The target was barstar from Pseudonocardiaceae, a protein of the family known for inhibiting the ribonuclease barnase. The site lay along an exposed β-strand and the helices beside it, and the binder was a nanobody.

Target sequence: MPADDQVDAVVDEVKARGAFPHVLDGSQVRDKVGALEAISAALSFPDYFGGNLDALYDCLRDLSWLQAGEHVLIWVGAEGLRAADPKAFSAIEGTLRDACEAANVARPLSVVFTD

Starting nanobody: EVQLLESGGGEVQPGGSLRLSCAASGFTFSDYTMSWYRQAPGKQREWVSTILIGGGTSYAESVKGRFTISRDNAKNTLYLQMSSLRAEDTAVYYCAASLVQYVGPRGPPESWMDYWGQGTLVTVKP

This is the structural model for those sequences.
Amino acid sequence: MPADDQVDAVVDEVKARGAFPHVLDGSQVRDKVGALEAISAALSFPDYFGGNLDALYDCLRDLSWLQAGEHVLIWVGAEGLRAADPKAFSAIEGTLRDACEAANVARPLSVVFTD
Amino acid sequence: EVQLLESGGGEVQPGGSLRLSCAASGFTFSDYTMSWYRQAPGKQREWVSTILIGGGTSYAESVKGRFTISRDNAKNTLYLQMSSLRAEDTAVYYCAASLVQYVGPRGPPESWMDYWGQGTLVTVKP
Repeated sequence: MPADDQVDAVVDEVKARGAFPHVLDGSQVRDKVGALEAISAALSFPDYFGGNLDALYDCLRDLSWLQAGEHVLIWVGAEGLRAADPKAFSAIEGTLRDACEAANVARPLSVVFTD
Repeated sequence: EVQLLESGGGEVQPGGSLRLSCAASGFTFSDYTMSWYRQAPGKQREWVSTILIGGGTSYAESVKGRFTISRDNAKNTLYLQMSSLRAEDTAVYYCAASLVQYVGPRGPPESWMDYWGQGTLVTVKP
């Protein structure tokens, strides 16, 4: 029930530290293709995005189409994909984590998973 | 009542190893992201490592390759295996739990932690 309050609190904290929040509505995400599309939309990936995990990693490390500074992807309802397609969730989570750990001085990436 | 209780701290020589444990009770451990933080004397508390509910791990740069976080959901226990210890690793080590899962270059904000342990002291002697 208080999930919407949690999302608002996360967004507010991200803004307060001068970072850029990007909310991904995960409520209808049930498979890898859907997840890749939702991430692409939330982070405004360019049209050349290839729709696979390697392409995801490359775009997440780039982010040059976004404003300089920290970007935070806020995946709301992430449990939906984890329950529906745990293999896809694990692969995407791993790719997101790897990208966050890769150095990107101009546009650091963080990810929040909420439900 | 929620409890997080760290143990396994102590004195060790440089280059030595320690394994910290954090016993959890009073909440559904498997639903929580678990983290280790540490606070050296006179310093602000800093993030060390996080393990997500799916098992994904992340580490502060200063400990990568030397520390390993793990969890045993059947035992409601979080672990930190520390090796190649250095004097700068001397600190009180805290475990913390959160329903919010975070991945980032600097670890989750402390304000997102729902529960904290009392800490266990690790001293690396010169």

All structures and binding outcomes here were computed from models of the complex, not measured. Residues are numbered sequentially along each chain, without an antibody numbering scheme.

At the start, the binder's CDR3 paired with the target strand through backbone hydrogen bonds, Q101 to target F113 and V103 to target V111. The V103 side chain rested on target R97 and C100, while Y102 hydrogen-bonded to target S110. Binder W112 covered target V10, E13 and V112, and R106 formed a salt bridge with target E70, close to the like charge of R17. In CDR2, L52 lay against target E93, and the T57 backbone hydrogen-bonded to target R97. Each candidate was compared with its parent, the best design up to that point.

The first candidate combined G56Q and G104W and was predicted to weaken binding. Q56 only grazed the target. The tryptophan reached target R97, C100, V111 and F113, far more than glycine had, but binder Y102 lost target S110 and L52 lost target E93. The new contacts may not have repaid those displaced.

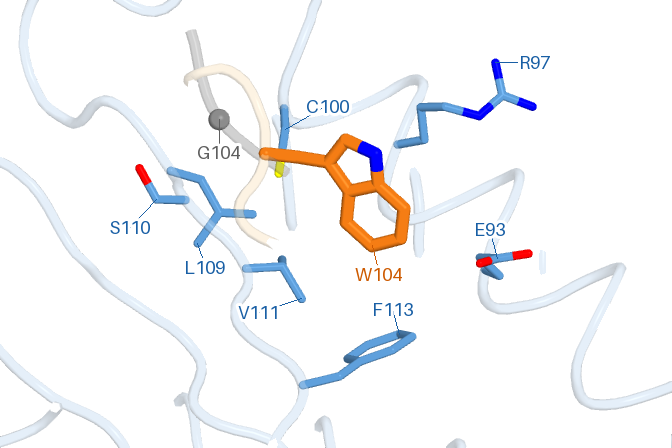
G104W near target R97, C100, V111 and F113, with the old side chain gray, the new one orange and target residues blue. Only one of the repeated predictions is pictured each time, with dashes for its possible hydrogen bonds; a bond that most other predictions lack is treated as absent in the text.

Y102I with V103F left predicted binding about unchanged. Isoleucine gave up the tyrosine's hydrogen bond but lay against target S110 and V112, and phenylalanine added target L96, V111 and F113. Hydrogen bonds to target R17 appeared, while binder L52 left target E93. Gains and losses seemed to cancel, and the parent stayed.

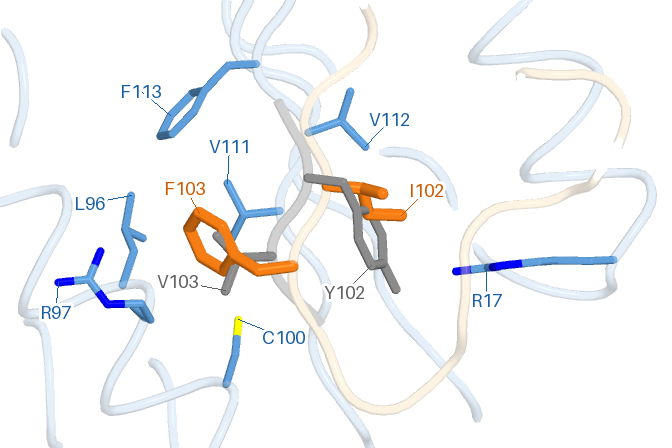
V103F and Y102I among target L96, R97, C100, V112 and F113.

Pairing Q101V with V103L was predicted to weaken binding. Valine preserved the glutamine's contacts with target F113. Leucine gained target L96, V111 and F113 but no longer rested on C100. Its shape may have fitted less well, although the two mutations were not separated.

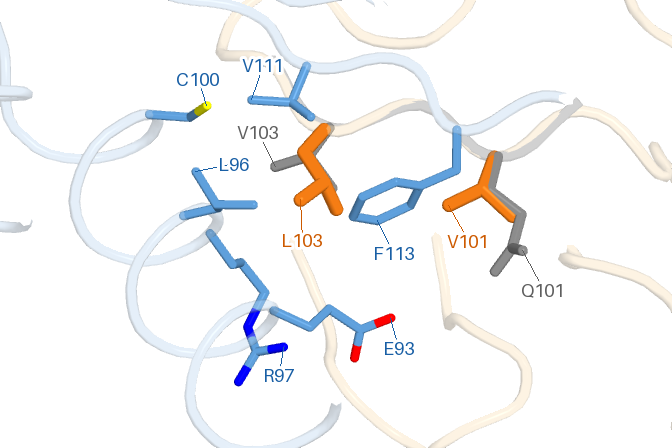
V103L and Q101V beside target L96, C100, V111 and F113.

For Q101V, G104D and P109R together, the prediction was much weaker binding. No reliable pose emerged, so new contacts could not be read. Replacing a glycine and a proline with charged residues might have disturbed the shape of CDR3.

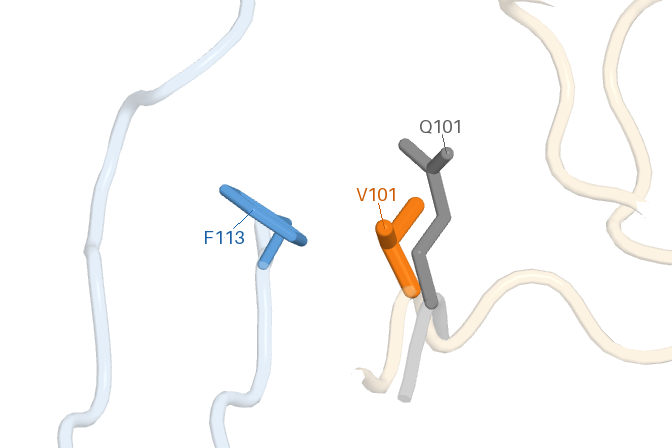
Q101V near target F113, with the candidate laid onto the parent's pose.

T33S, alone in CDR1, was predicted to strengthen binding greatly. Neither threonine nor serine made a lasting contact with the target, so the contacts did not explain the gain. Removing a methyl group may have let the binder's loops settle differently. This candidate became the parent.

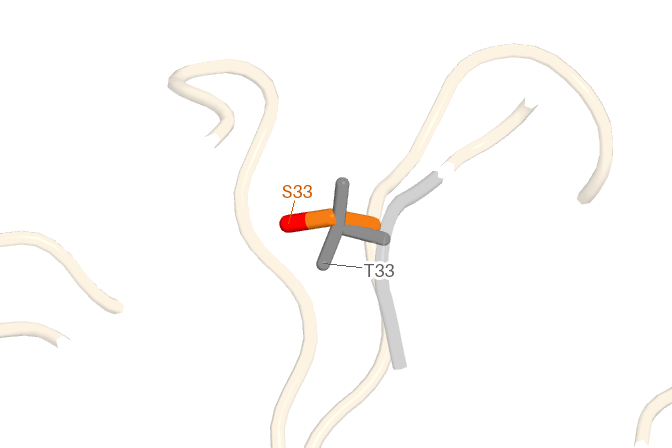
T33S, with no target residue near enough to be drawn.

Q101L and G104F came next and sharply weakened predicted binding. Leucine held target F113 as glutamine had. The phenylalanine settled on target R97 and C100, while binder V103 lost R97 and Y102 lost target S110. As with tryptophan, a ring at binder position 104 appeared to compete with its own neighbors.

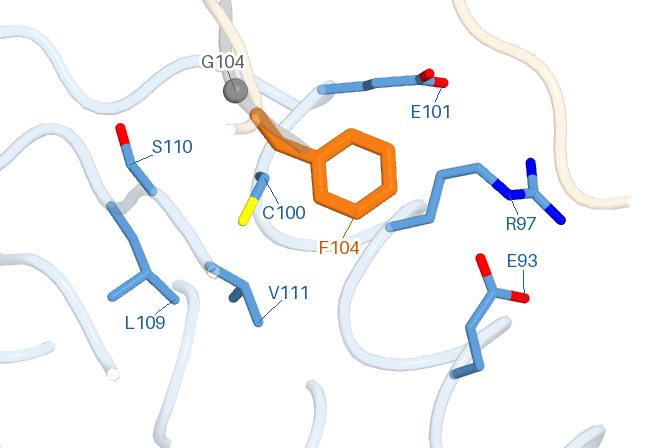
G104F beside target R97, C100 and S110.

A candidate carrying T57N, P105L and P109W was predicted to bind far more weakly. Binder P109 had rested on target E13, whereas tryptophan met target R82 in a shifted pose. The L105 backbone hydrogen-bonded to target D115, N57 found no stable partner, and L52 left target E93. The nanobody had apparently moved to a poorer seat.

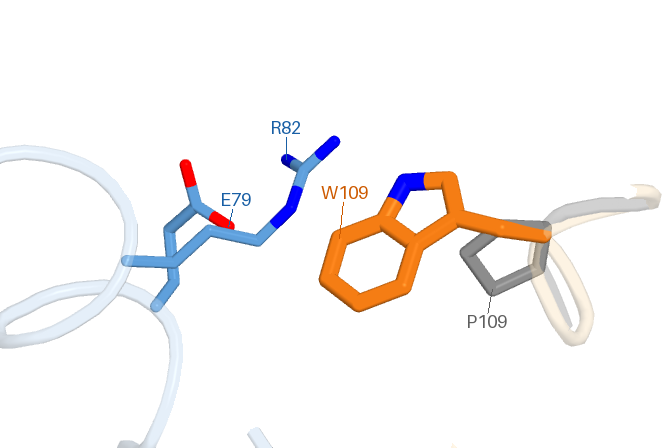
P109W near target E79 and R82, with the parent laid onto the new pose.

With P109N and W112M, modeled binding weakened severely. In the parent, both binder residues had touched target E13, and the tryptophan had also covered target V10 and V112. The candidate could not be placed with confidence. A rigid proline and a broad ring probably suited this patch better than two flexible residues.

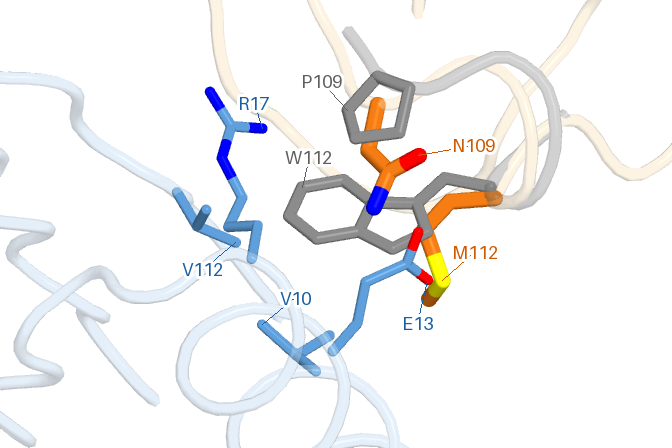
W112M and P109N laid onto the parent's pose, near target V10, E13, R17 and V112.

G56Y plus Q101V was predicted to weaken binding substantially. Where glycine had only brushed the target, tyrosine leaned on target R97 and hydrogen-bonded to E101, and the valine kept the contacts with target F113. Binder L52, however, lost target E93, suggesting that bulk at position 56 unsettled CDR2.

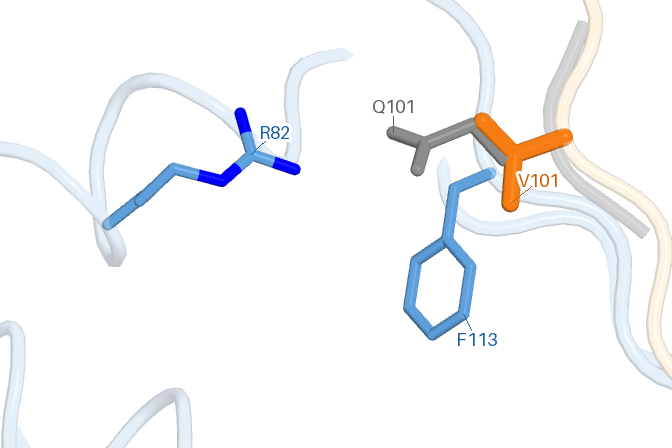
Q101V with target R82 and F113.

T57D together with P105L was predicted to strengthen binding. Leucine made a nonpolar contact with target A103, where proline had only skimmed the surface. Aspartate remained at the fringe of target R97, whose positive charge may have favored it. Neither mutation could be credited alone, and both were carried forward. P105L had earlier been part of a much weaker candidate, a reminder that a combination does not judge each of its members.

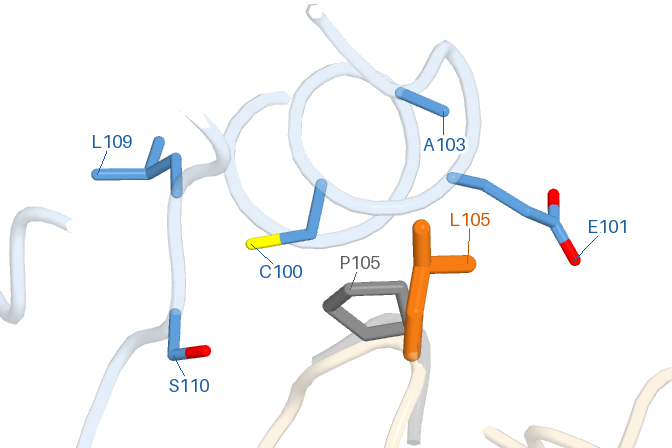
P105L near target C100, E101 and A103.

Introducing D57N and Y102D led to a large predicted weakening. The tyrosine had hydrogen-bonded to target R17 and S110, but neither new residue held a steady contact. The pose shifted, and binder L52, V103 and L105 lost target E93, C100 and A103, respectively. A short, charged aspartate seemed a poor substitute for a ring lying along the strand.

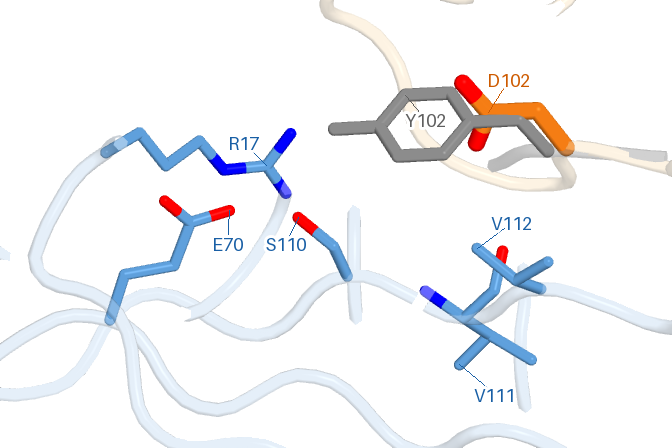
Y102D with target R17, E70, S110 and V112.

V100P, Y102I and R106K were together expected to weaken binding greatly. The old residues had engaged target Q6, S110 and E70, respectively, and the new ones gave no trustworthy pose. Since Y102I had been tolerated in another setting, one suspect was the proline, which could have distorted the backbone just before the paired strand.

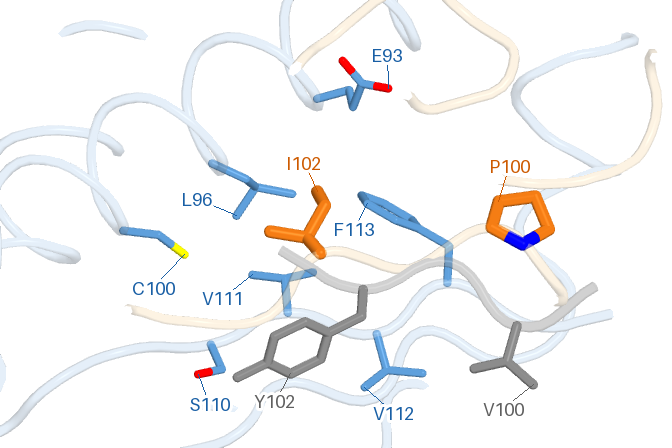
Y102I and V100P laid onto the parent's pose, near target S110, V111, V112 and F113.

The single mutation G104A was predicted to weaken binding markedly. Alanine pressed on target S110, which glycine had hardly touched, and binder Y102 gained target V112. Meanwhile binder R106 moved away from target R17 and lost its salt bridge to E70. Such a cost for one methyl group suggested that the loop needed glycine's small size or backbone freedom.

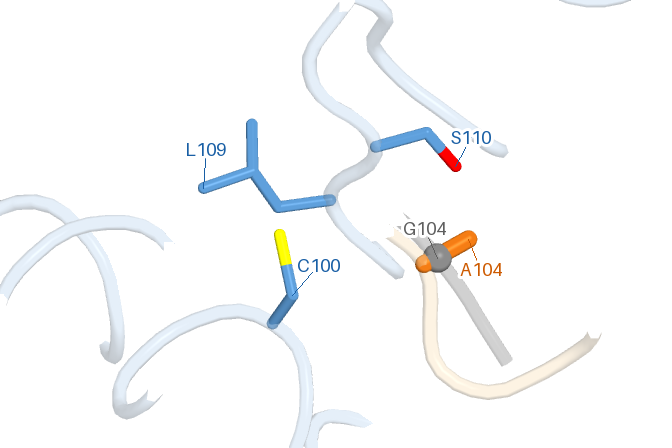
G104A beside target C100, L109 and S110.

The combination of Q101G, V103I and R106T strengthened predicted binding. Glycine kept the backbone hydrogen bond to target F113, and isoleucine reached that ring while retaining target R97 and C100. Threonine gave up both the salt bridge to target E70 and the likely repulsion from R17. CDR2 also engaged further: L52 met target F113, and S58 and the D57 backbone hydrogen-bonded to target R97. Removing the glutamine may have made room around F113, but no mutation was isolated. All three passed into the new parent.

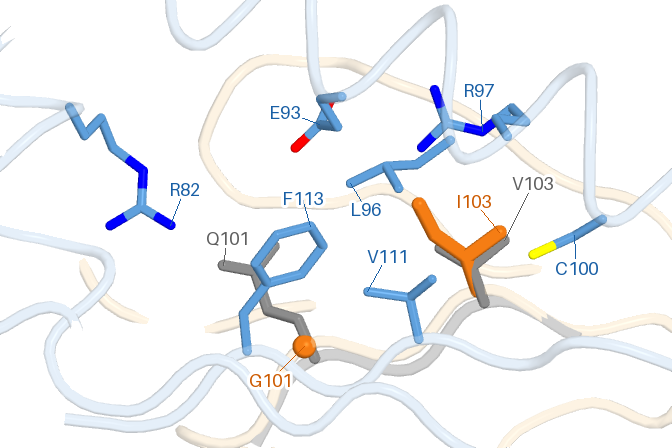
V103I and Q101G among target R97, C100, V111 and F113.

D57T with I103F was predicted to weaken binding considerably. Phenylalanine kept the isoleucine's contacts and added target E93, yet binder positions 57 and 58 both lost their hydrogen bonds to target R97. Phenylalanine had appeared here before in a neutral candidate, so the cost may have depended on its surroundings or on losing the aspartate.

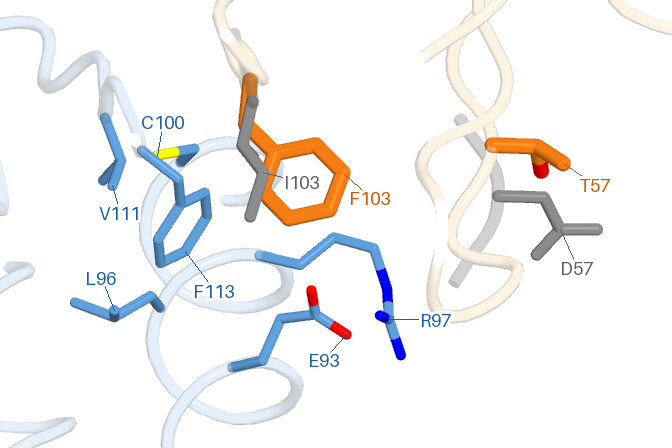
I103F and D57T near target E93, R97, C100 and F113.

Much weaker binding was predicted for I103W with L105M. Tryptophan added a hydrogen bond to target E93, and methionine reached target A103, which leucine no longer did in this parent. However, binder L52 lost target E93, and D57 and S58 lost target R97. The large ring plausibly crowded CDR2 away from the helix.

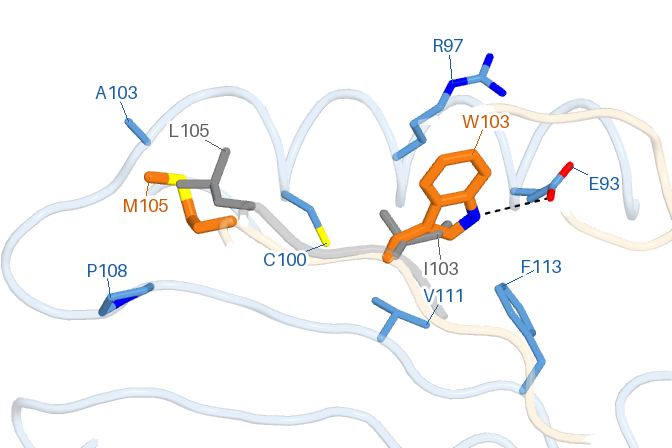
I103W and L105M with target E93, R97, A103 and F113.

G56E and D114W together weakened computed binding by a wide margin. Glutamate formed a salt bridge with target R82 but sat against the like charge of E93. Tryptophan reached target M1 and Q6, where aspartate had had no steady partner. Binder I103 gained target E93 as L52 lost it, and S58 let go of target R97. Repulsion and a disturbed CDR2 may have outweighed the additions, and the parent was retained.

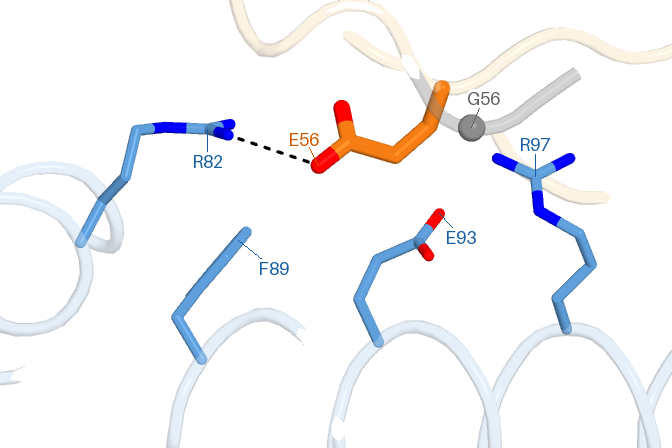
G56E near target R82, F89, E93 and R97.

The best design overall carried T33S, T57D, Q101G, V103I, P105L and R106T. It was predicted to bind far more strongly than the starting nanobody, with a confidently modeled interface.

Final sequence: EVQLLESGGGEVQPGGSLRLSCAASGFTFSDYSMSWYRQAPGKQREWVSTILIGGGDSYAESVKGRFTISRDNAKNTLYLQMSSLRAEDTAVYYCAASLVGYIGLTGPPESWMDYWGQGTLVTVKP

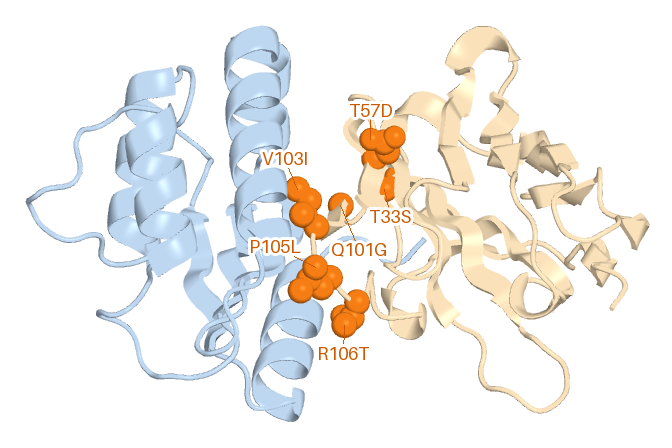
The final complex, with the target pale blue, the binder pale orange and side chains that differ from the start as orange spheres.

Overall, the predictions favored a binder whose CDR3 backbone paired with target F113 and V111 through positions 101 and 103. Glycine sufficed at 101, and a medium-sized, β-branched hydrophobic residue suited 103, against target R97, C100 and F113. The favored binder also kept tyrosine at 102 over target S110, glycine at 104, valine at 100 against target Q6, and P109 and W112 on the patch around target E13. In CDR2, it had L52 against target E93 and F113, with the small polar D57 and S58 hydrogen-bonded to target R97. Serine was preferred to threonine at binder position 33, despite having no steady contact.

The predictions disfavored replacing binder G104, even with alanine. With less certainty, because the mutations came in groups, they also disfavored large side chains at 56, proline at 100, aspartate at 102, tryptophan at 103 and the loss of P109 or W112. Extra contacts from bulky residues generally did not improve predicted binding when they cost the binder its existing hold on target E93, R97 or S110.